The target is a cupin type-2 domain-containing protein from Desulfitibacter.

Target sequence: MVKTVDIKNVEWRPHPNPKCVKTYLKPLLTPADDPNLRTALMKIEPGGIIPAHTHETLEFFYFLEGEGIMTKGKVEEKAVPGQGVNVPLGITHGLKNETLYDLVFLSCFAPGNK

Starting antibody Fv, with heavy (HC) and light (LC) chains each numbered sequentially: VH: EVQLVESGGGLIQPGGSLRLSCAASGLNFSLYALSWVRQAPGKGLEWVSVIGYDGRTLYADSVKGRFTISRDNSKNTLYLQMNSLRAEDTAVYYCARIMTLDHSWGQGTLVTVSS VL: DIQMTQSPSSLSASVGDRVTITCQASQDIRFLLNWYQQKPGKAPKLLIYDSDNLETGVPSRFSGSGSGTDFTFTISSLQPEDIATYYCQQRFRMPLTFGQGTRLEIK

This is the structural model for those sequences.
């Protein structure tokens, strides 16, 4: 079934992991919709952090607004609008916002039910 | 090792101007927000200003219009231009990286504003 | 702006004593509260971040707790080198604000 999600009708909610501070999400594609893919619009406010961590899922991020720092393994790099970043299984990654603007990005995880 | 080293402090008369510098090393300077925090003699810490890595700035109300924060990423240097100085601006001025959890502080530079 | 109020303003204790300092925020800051130690003539040093996380290299006698508006900093067994002024600082919203400080002395 074709489903449309309009982000104007979805509320920002705090990230469920308490270690992800000043970080919010709007669910788009959920495990209830499809077990193969989970997506959300994400926001990290100034000074916010998604701590460096690893996943058992493939992750993809696409940056839409604002800027931040992406940890990719042992390296720190800028995260800027228009960049897409894939994170293979087991690779340490994190995000932090060292700017005075919100960092907004699309997050995708596969499989989505993990 | 991250190092932040302030300079440019000194004695100045009310109404005068000073420019503080903070030389940074041991970090990806252009990626971090940097702040000035001051401490009047015998008093607590007061946040003064921040510049994000995006170049945007925010100031404490007590210094707006008189102080300007800036950075030169090619020289790994943070600046604070202080104009129209007042006696209540007398303090040790610290350069600090404190916006997220990556913390670094300089040792401070003393600014004394006195007739 | 978020106002941070520390109690007490000063205290005196003996080596080996348990020391407790409190910090109250004027609004809910969740757990986004740091504790700093500042020794005379030195820059502040981060001890505890985000309420209860010990910074790397900080002795385990230091700890923190709390969330919302009420936070506690504890030294479980006071040592002579712990003479300092201690500050709480919130990082929930700009501007980043500090408590007024607590001066700790050894009897």
């Amino acid at each position: 079934m074709v489903k449309t999600v309009d982000i104007k009708n979805v509320e920002w909610r705090p990230h469920p992991n308490p270690k992800c501070v000043k970080t919010y999400l709007k669910p788009l594609l959920t495990p209830a919709d499809d077990p193969n893919l989970r997506t959300a619009l994400m926001k990290i406010e100034p000074g916010g952090i998604i701590p460096a961590h690893t996943h058992e899922t493939l992750e993809f991020f696409y940056f839409l607004e604002g800027e931040g720092i992406m940890t990719k393994g042992k390296v720190e790099e800028k995260a800027v609008p228009g960049q897409g970043v894939n994170v293979p299984l087991g690779i340490t990654h994190g995000l932090k916002n060292e700017t005075l603007y919100d960092l907004v990005f699309l997050s995708c995880f596969a499989p989505g039910n993990k | 090792e991250v190092q932040l080293v302030e300079s440019g402090g000194g004695l100045i008369q009310p109404g005068g101007s000073l420019r503080l510098s903070c030389a940074a090393s041991g970090l990806n300077f252009s990626l971090y927000a940097l702040s000035w925090v001051r401490q009047a003699p015998g008093k607590g810490l007061e946040w003064v200003s921040v510049i994000g890595y995006d170049g945007r700035t925010l100031y404490a109300d007590s210094v707006k219009g008189r102080f300007t924060i800036s950075r030169d990423n090619s020289k790994n240097t943070l600046y604070l231009q202080m104009n129209s100085l007042r006696a209540e601006d007398t303090a040790v001025y610290y350069c600090a990286r404190i916006m997220t959890l990556d913390h670094s502080w300089g040792q401070g530079t003393l600014v004394t504003v006195s007739s | 702006d978020i106002q941070m109020t520390q109690s007490p303003s000063s205290l005196s204790a003996s080596v080996g004593d348990r020391v407790t300092i409190t910090c109250q925020a004027s609004q809910d800051i969740r757990f986004l509260l740091n504790w700093y130690q500042q020794k005379p003539g030195k820059a502040p040093k981060l001890l505890i971040y985000d309420s209860d996380n010990l910074e790397t290299g900080v002795p385990s006698r230091f700890s923190g707790s709390g969330s919302g508006t009420d936070f506690t900093f504890t030294i479980s067994s006071l040592q002579p080198e712990d003479i300092a002024t201690y500050y709480c600082q919130q990082r929930f919203r700009m501007p980043l604000t500090f408590g007024q400080g607590t001066r700790l002395e050894i009897k």

All structures and changes in binding described here come from computation, not experiment.

## Mutant 1: HC M99P

HC M99P ranks far worse than the starting design, which remains the parent. The CDR-H3 methionine lies against target P46, G47, E98, T99 and L100, whereas the mutant cannot be placed reliably. Proline probably lacks the reach to cover this patch, and may also distort the loop.

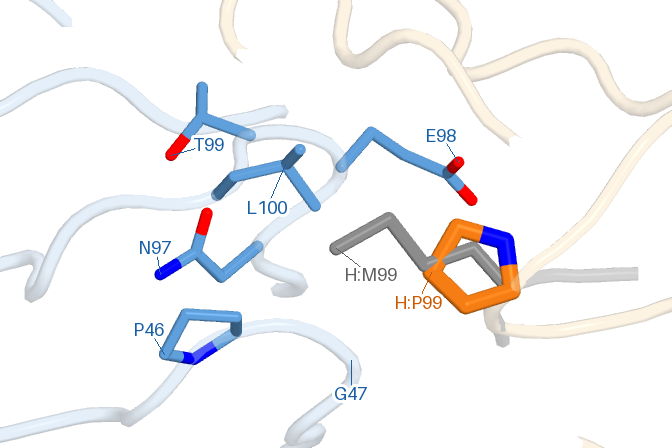
HC M99P near target P46, G47 and E98–L100, with the old side chain gray, the new one orange and target residues blue. In every panel, a dashed line is a polar contact in that particular model; only those that persist from model to model count as bonds in the text.

## Mutant 2: HC D54N, LC R91Y

HC D54N/LC R91Y scores far below the parent. HC N54 adds contact with target Y101. LC Y91 keeps its backbone hydrogen bond to target K22 but lacks the arginine's bond to the G47 backbone, and HC Y32 loses its bond to target K96. Both edits remove a charge, and either could be responsible.

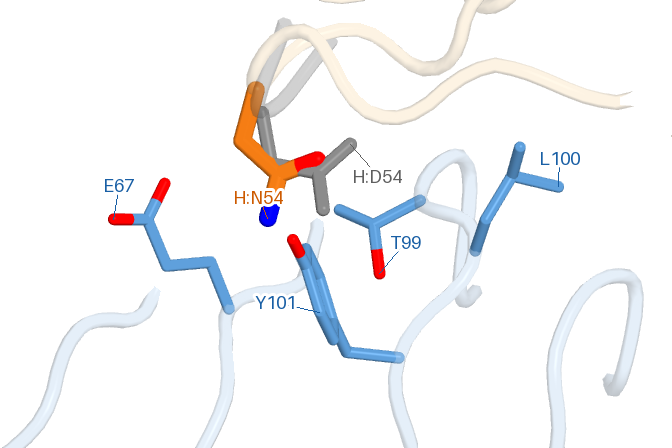
HC D54N beside target T99, L100 and Y101.

## Mutant 3: HC Y53L/D54S

HC Y53L/D54S ranks level with the parent and is not kept. Leucine gives up the tyrosine's contacts with target E67 and G68 but preserves the backbone hydrogen bond to E98, while serine touches target Y101 instead of T99. The aromatic ring in this part of CDR-H2 appears dispensable.

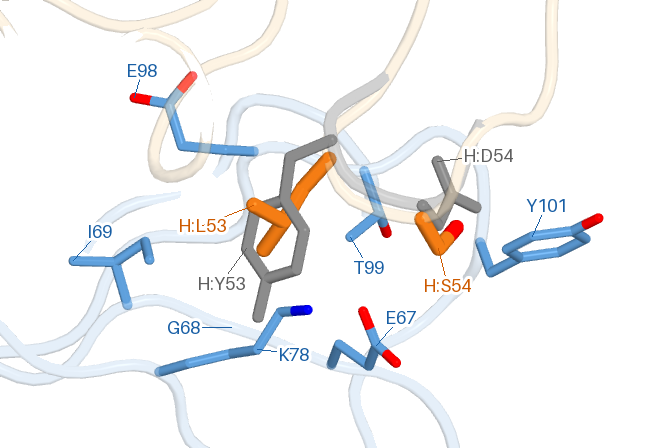
HC Y53L/D54S among target E67–I69, K78, E98, T99 and Y101.

## Mutant 4: HC N28L, LC N53Y

HC N28L/LC N53Y is predicted to destabilize the complex. Both positions are peripheral: HC 28 only grazes target E76 before and after, and the new LC tyrosine just brushes target K19. These contacts do not explain the loss.

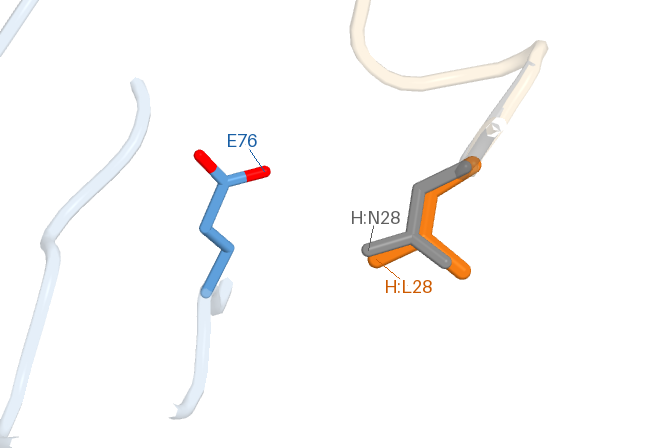
HC N28L near target E76.

## Mutant 5: HC Y32E/L58D

With HC Y32E/L58D, the design ranks much lower, and no dependable binding pose emerges. In the parent, HC Y32 hydrogen-bonds to target E76 and K96 and rests against I69 and E98, while HC L58 skims target L100. Placing one carboxylate near two glutamates and another beside a leucine is plausibly costly on both counts.

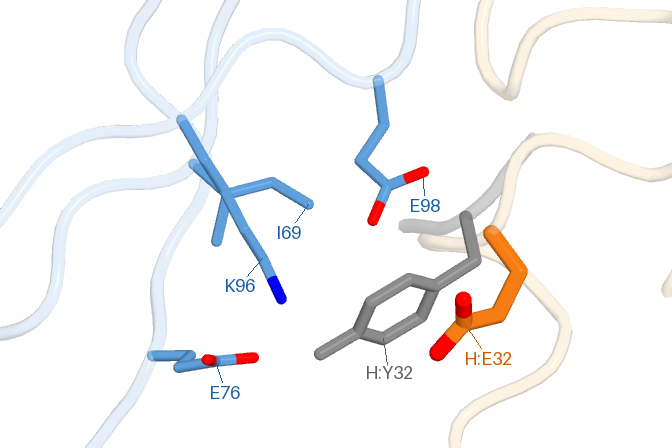
HC Y32E with target I69, E76, K96 and E98.

## Mutant 6: HC A33R, LC F92Q

HC A33R/LC F92Q scores far below the parent, and its position on the target is uncertain. The original residues form backbone hydrogen bonds, HC A33 to target E98 and LC F92 to target K22. Arginine may not fit where the backbone approaches so closely, though losing the LC ring could also matter.

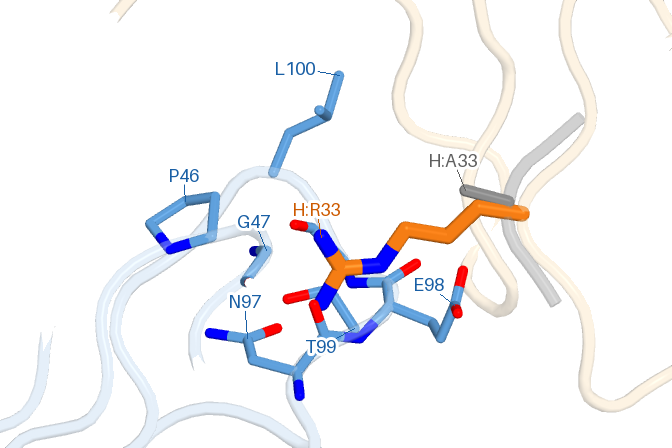
HC A33R laid onto the parent's pose, near target P46, G47 and N97–L100.

## Mutant 7: LC F92W

LC F92W ranks better and becomes the parent. Tryptophan retains the backbone hydrogen bond to target K22 and now also packs against that residue, as a broad ring can along a lysine's methylene chain. Next door in CDR-L3, LC R93 gains a salt bridge to target E45, despite approaching the positive K22. Both new attractions probably contribute.

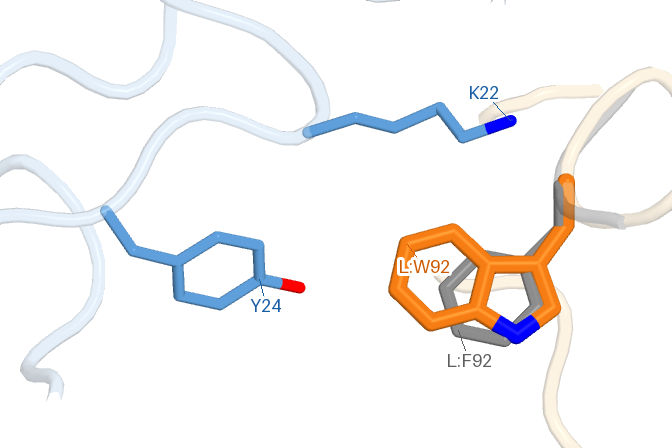
LC F92W beside target K22 and Y24.

## Mutant 8: HC D54S/D102Y

HC D54S/D102Y is predicted to destabilize the complex greatly. Serine loses the hydrogen bond that HC D54 now makes to the target L100 backbone, and tyrosine replaces a salt bridge to target K96 with simple packing. Since HC D54S is tolerated in mutant 3, suspicion falls on HC D102Y, although the backgrounds differ.

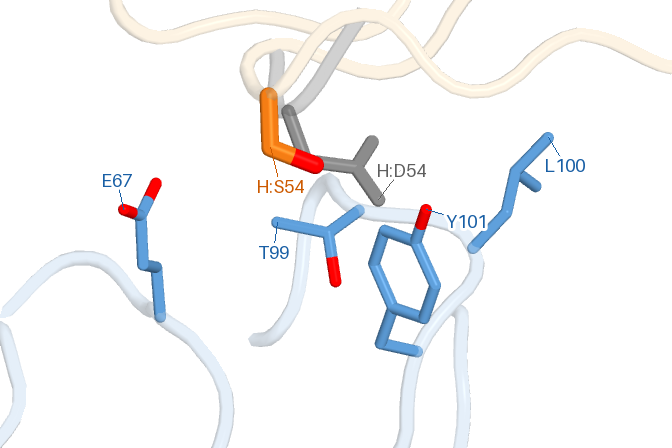
HC D54S near target E67 and T99–Y101.

## Mutant 9: LC R93N

On its own, LC R93N ranks lower than the parent. The salt bridge to target E45 disappears, as does the backbone hydrogen bond from LC R91 to target K22. These interactions seem to outweigh any repulsion between LC R93 and that lysine.

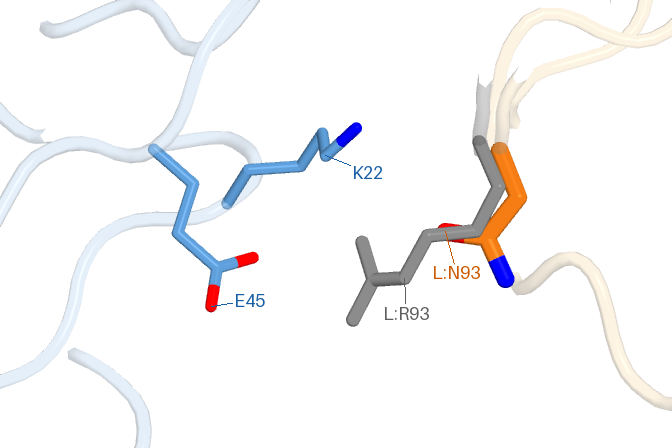
LC R93N with target K22 and E45.

## Mutant 10: HC Y53N, LC M94F

HC Y53N/LC M94F scores above the parent, and both edits are carried forward. Phenylalanine packs against target L100, which methionine hardly reached, and HC L58 joins it there. HC N53 keeps only the packing and backbone bond with target E98, while HC Y32 lets go of target I69 and K96. Better burial of target L100 is a plausible source of the gain, but neither edit is tested alone.

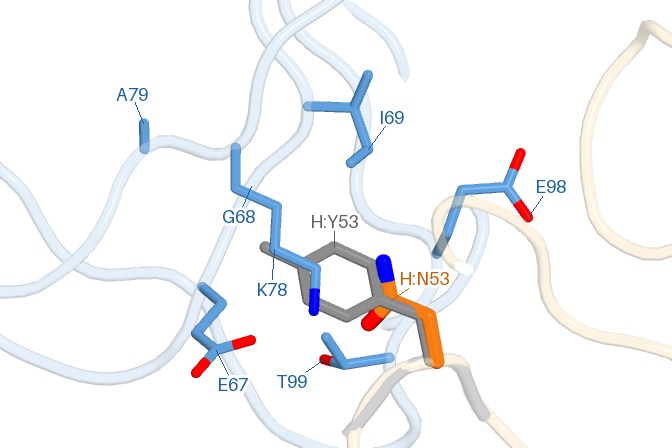
HC Y53N among target E67–I69, K78, E98 and T99.

## Mutant 11: HC D102E

HC D102E leaves the ranking essentially unchanged, so the aspartate stays. Glutamate makes the same salt bridge to target K96 and has the same acidic neighbors, E76 and E98. Side-chain length seems to matter little between these two acids.

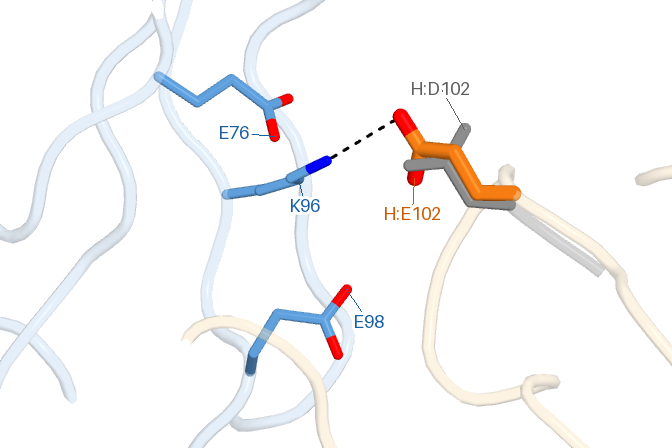
HC D102E near target E76, K96 and E98.

## Mutant 12: HC N53A/M99F

HC N53A/M99F scores about the same as the parent and is set aside. Alanine preserves the hydrogen bond to target E98, which needs only the backbone. Phenylalanine covers target P46, G47 and L100 as methionine does, and its extra contacts with E98 and T99 bring no evident benefit.

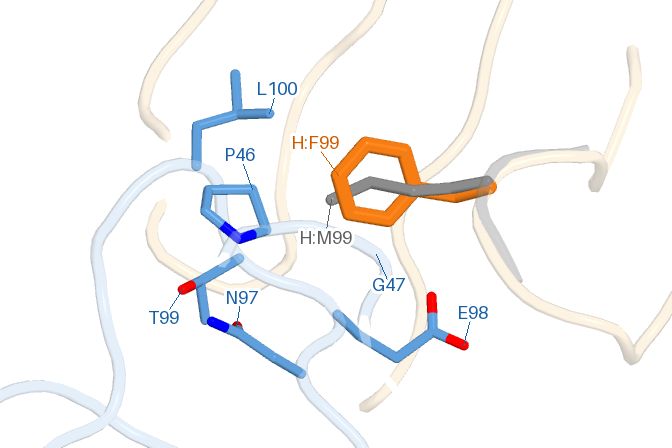
HC M99F beside target P46, G47 and N97–L100.

## Mutant 13: HC Y32R/T100P

HC Y32R/T100P ranks alongside the parent, which is retained. Arginine forms a salt bridge with target E76 but sits near the positive K96. Proline keeps the threonine's packing without its hydrogen bond to target E98. Elsewhere, HC R97 gains a salt bridge to target E98 as HC D102 loses its own to target K96, so gains and losses may cancel.

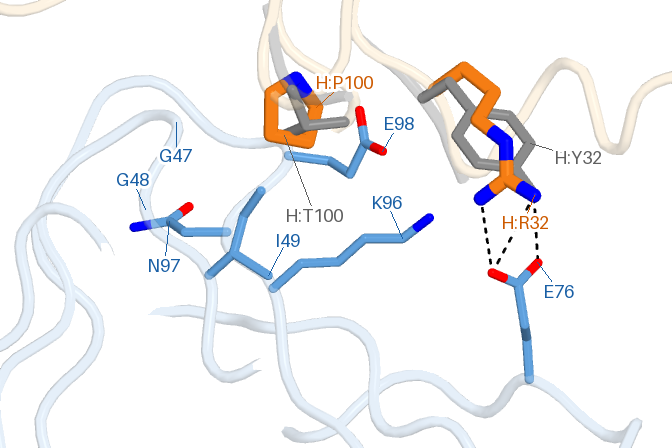
HC Y32R/T100P with target G47, I49, E76, K96 and E98.

## Mutant 14: HC V50Y

HC V50Y ranks worse. Tyrosine still contacts target L100 and adds a hydrogen bond to the E98 backbone, but HC N53 and D54 lose their bonds to the backbones of target E98 and L100. The larger ring probably displaces CDR-H2, at a cost that the contacts regained by HC Y32 do not repay.

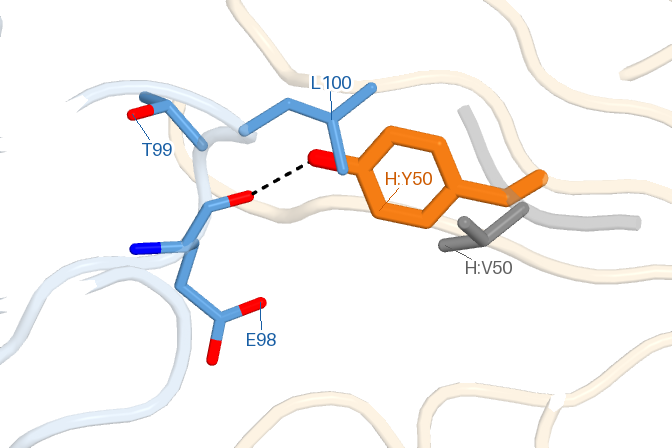
HC V50Y beside target E98, T99 and L100.

## Mutant 15: HC M99R, LC D50W

HC M99R/LC D50W is predicted to destabilize the complex severely, and yields no trustworthy pose. Arginine would bring charge to where methionine meets target P46, G47 and L100, and tryptophan adds bulk near target V21. A need for a sizable nonpolar residue at HC 99 would fit mutants 1 and 12 too, although the LC edit may share the blame.

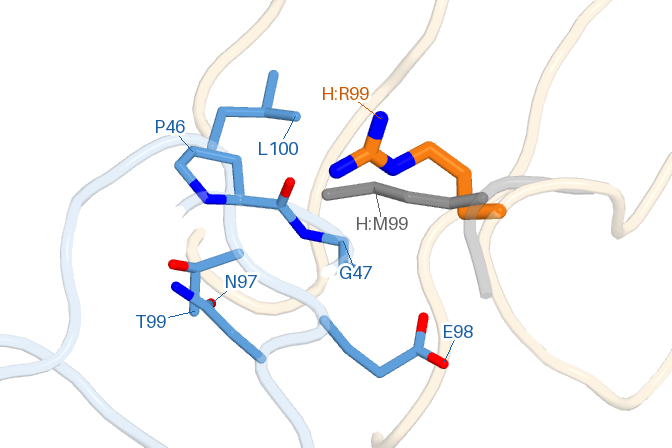
HC M99R near target P46, G47 and N97–L100.

## Mutant 16: HC Y32R, LC F94Y

HC Y32R/LC F94Y scores on a par with the parent, and neither edit is kept. Arginine again pairs with target E76 while lying near K96, perhaps an even trade. Tyrosine covers target L100 as phenylalanine does, suggesting that either ring serves.

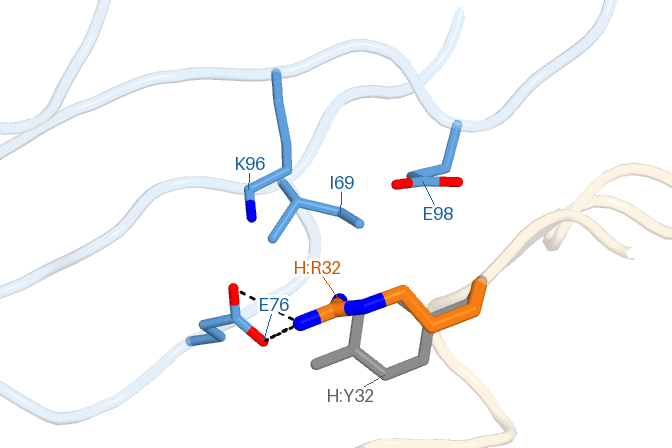
HC Y32R with target I69, E76, K96 and E98.

## Mutant 17: HC N53A/L101D

HC N53A/L101D ranks higher and becomes the parent. Aspartate maintains the leucine's contact with target I49 and adds a salt bridge to K96, alongside that of HC D102. Alanine preserves the contacts with target E98, and HC Y32 regains target I69. Because HC N53A also appears in the neutral mutant 12, the new charge pair is the likelier cause, though it is not isolated.

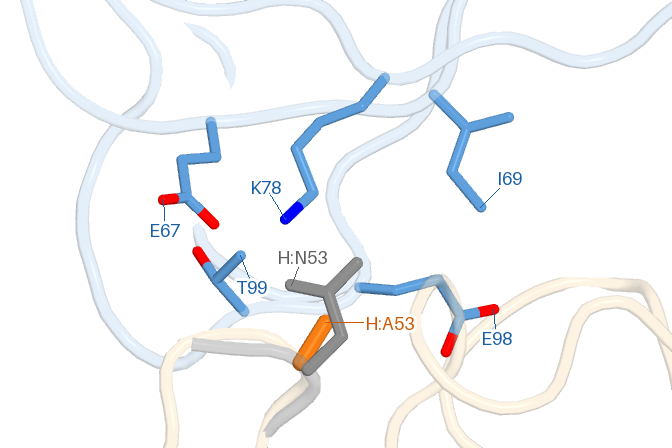
HC N53A near target I69, K78, E98 and T99.

## Mutant 18: HC A53Y/R56I

HC A53Y/R56I scores far below the parent. Tyrosine recovers broad contact with target E67, G68, I69, K78 and T99, while isoleucine keeps target L100 but loses Y101. Earlier parents accommodate HC Y53, so removing the arginine may be the larger cost. More contacts evidently do not guarantee a better rank.

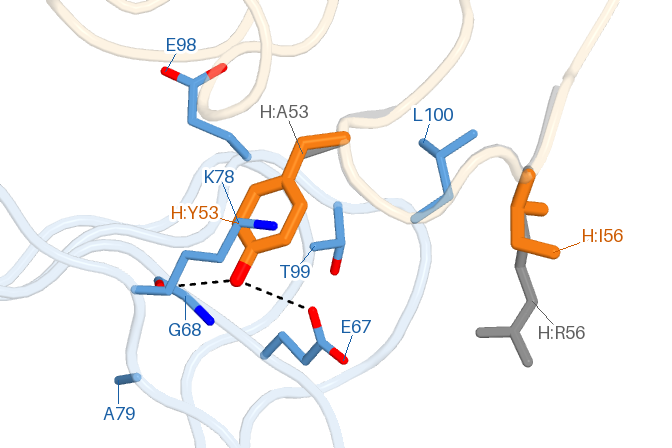
HC A53Y/R56I among target E67, G68, K78 and E98–L100.

## The final design

The best design is mutant 17, which carries HC Y53A/L101D and LC F92W/M94F relative to the start. It ranks far better than the starting design, and its interface is predicted with confidence.

Final sequence: VH: EVQLVESGGGLIQPGGSLRLSCAASGLNFSLYALSWVRQAPGKGLEWVSVIGADGRTLYADSVKGRFTISRDNSKNTLYLQMNSLRAEDTAVYYCARIMTDDHSWGQGTLVTVSS VL: DIQMTQSPSSLSASVGDRVTITCQASQDIRFLLNWYQQKPGKAPKLLIYDSDNLETGVPSRFSGSGSGTDFTFTISSLQPEDIATYYCQQRWRFPLTFGQGTRLEIK

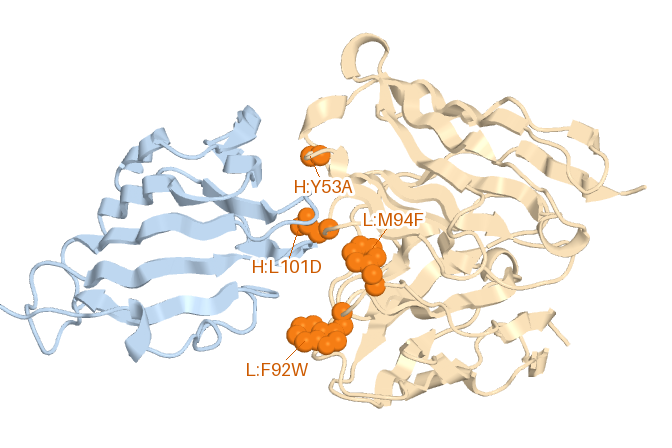
The final complex, with the target pale blue, the binder pale orange and side chains that differ from the start as orange spheres.

## What this target wants

The predictions favor a binder that holds the target's E98–Y101 loop through hydrogen bonds from HC A33, A53, D54 and T100. HC 53 bonds through its backbone, so a small side chain suffices. Around target L100, they favor a compact HC V50, a nonpolar HC L58 and an aromatic LC 94, with HC R56 reaching target Y101. Methionine or phenylalanine suits HC 99, over target P46 and G47.

Beyond that loop, the favored designs offer acidic residues at HC 101 and 102 to target K96, and tyrosine or arginine at HC 32 to target E76. LC R91, W92 and R93 meet target G47, K22 and E45, respectively.

The clearest things to avoid are proline at HC 99, a bulky ring at HC 50 and loss of LC R93. Paired edits also warn, less directly, against arginine at HC 33 or 99, acids at HC 32 or 58, tyrosine at HC 102, and replacing HC R56 or LC R91.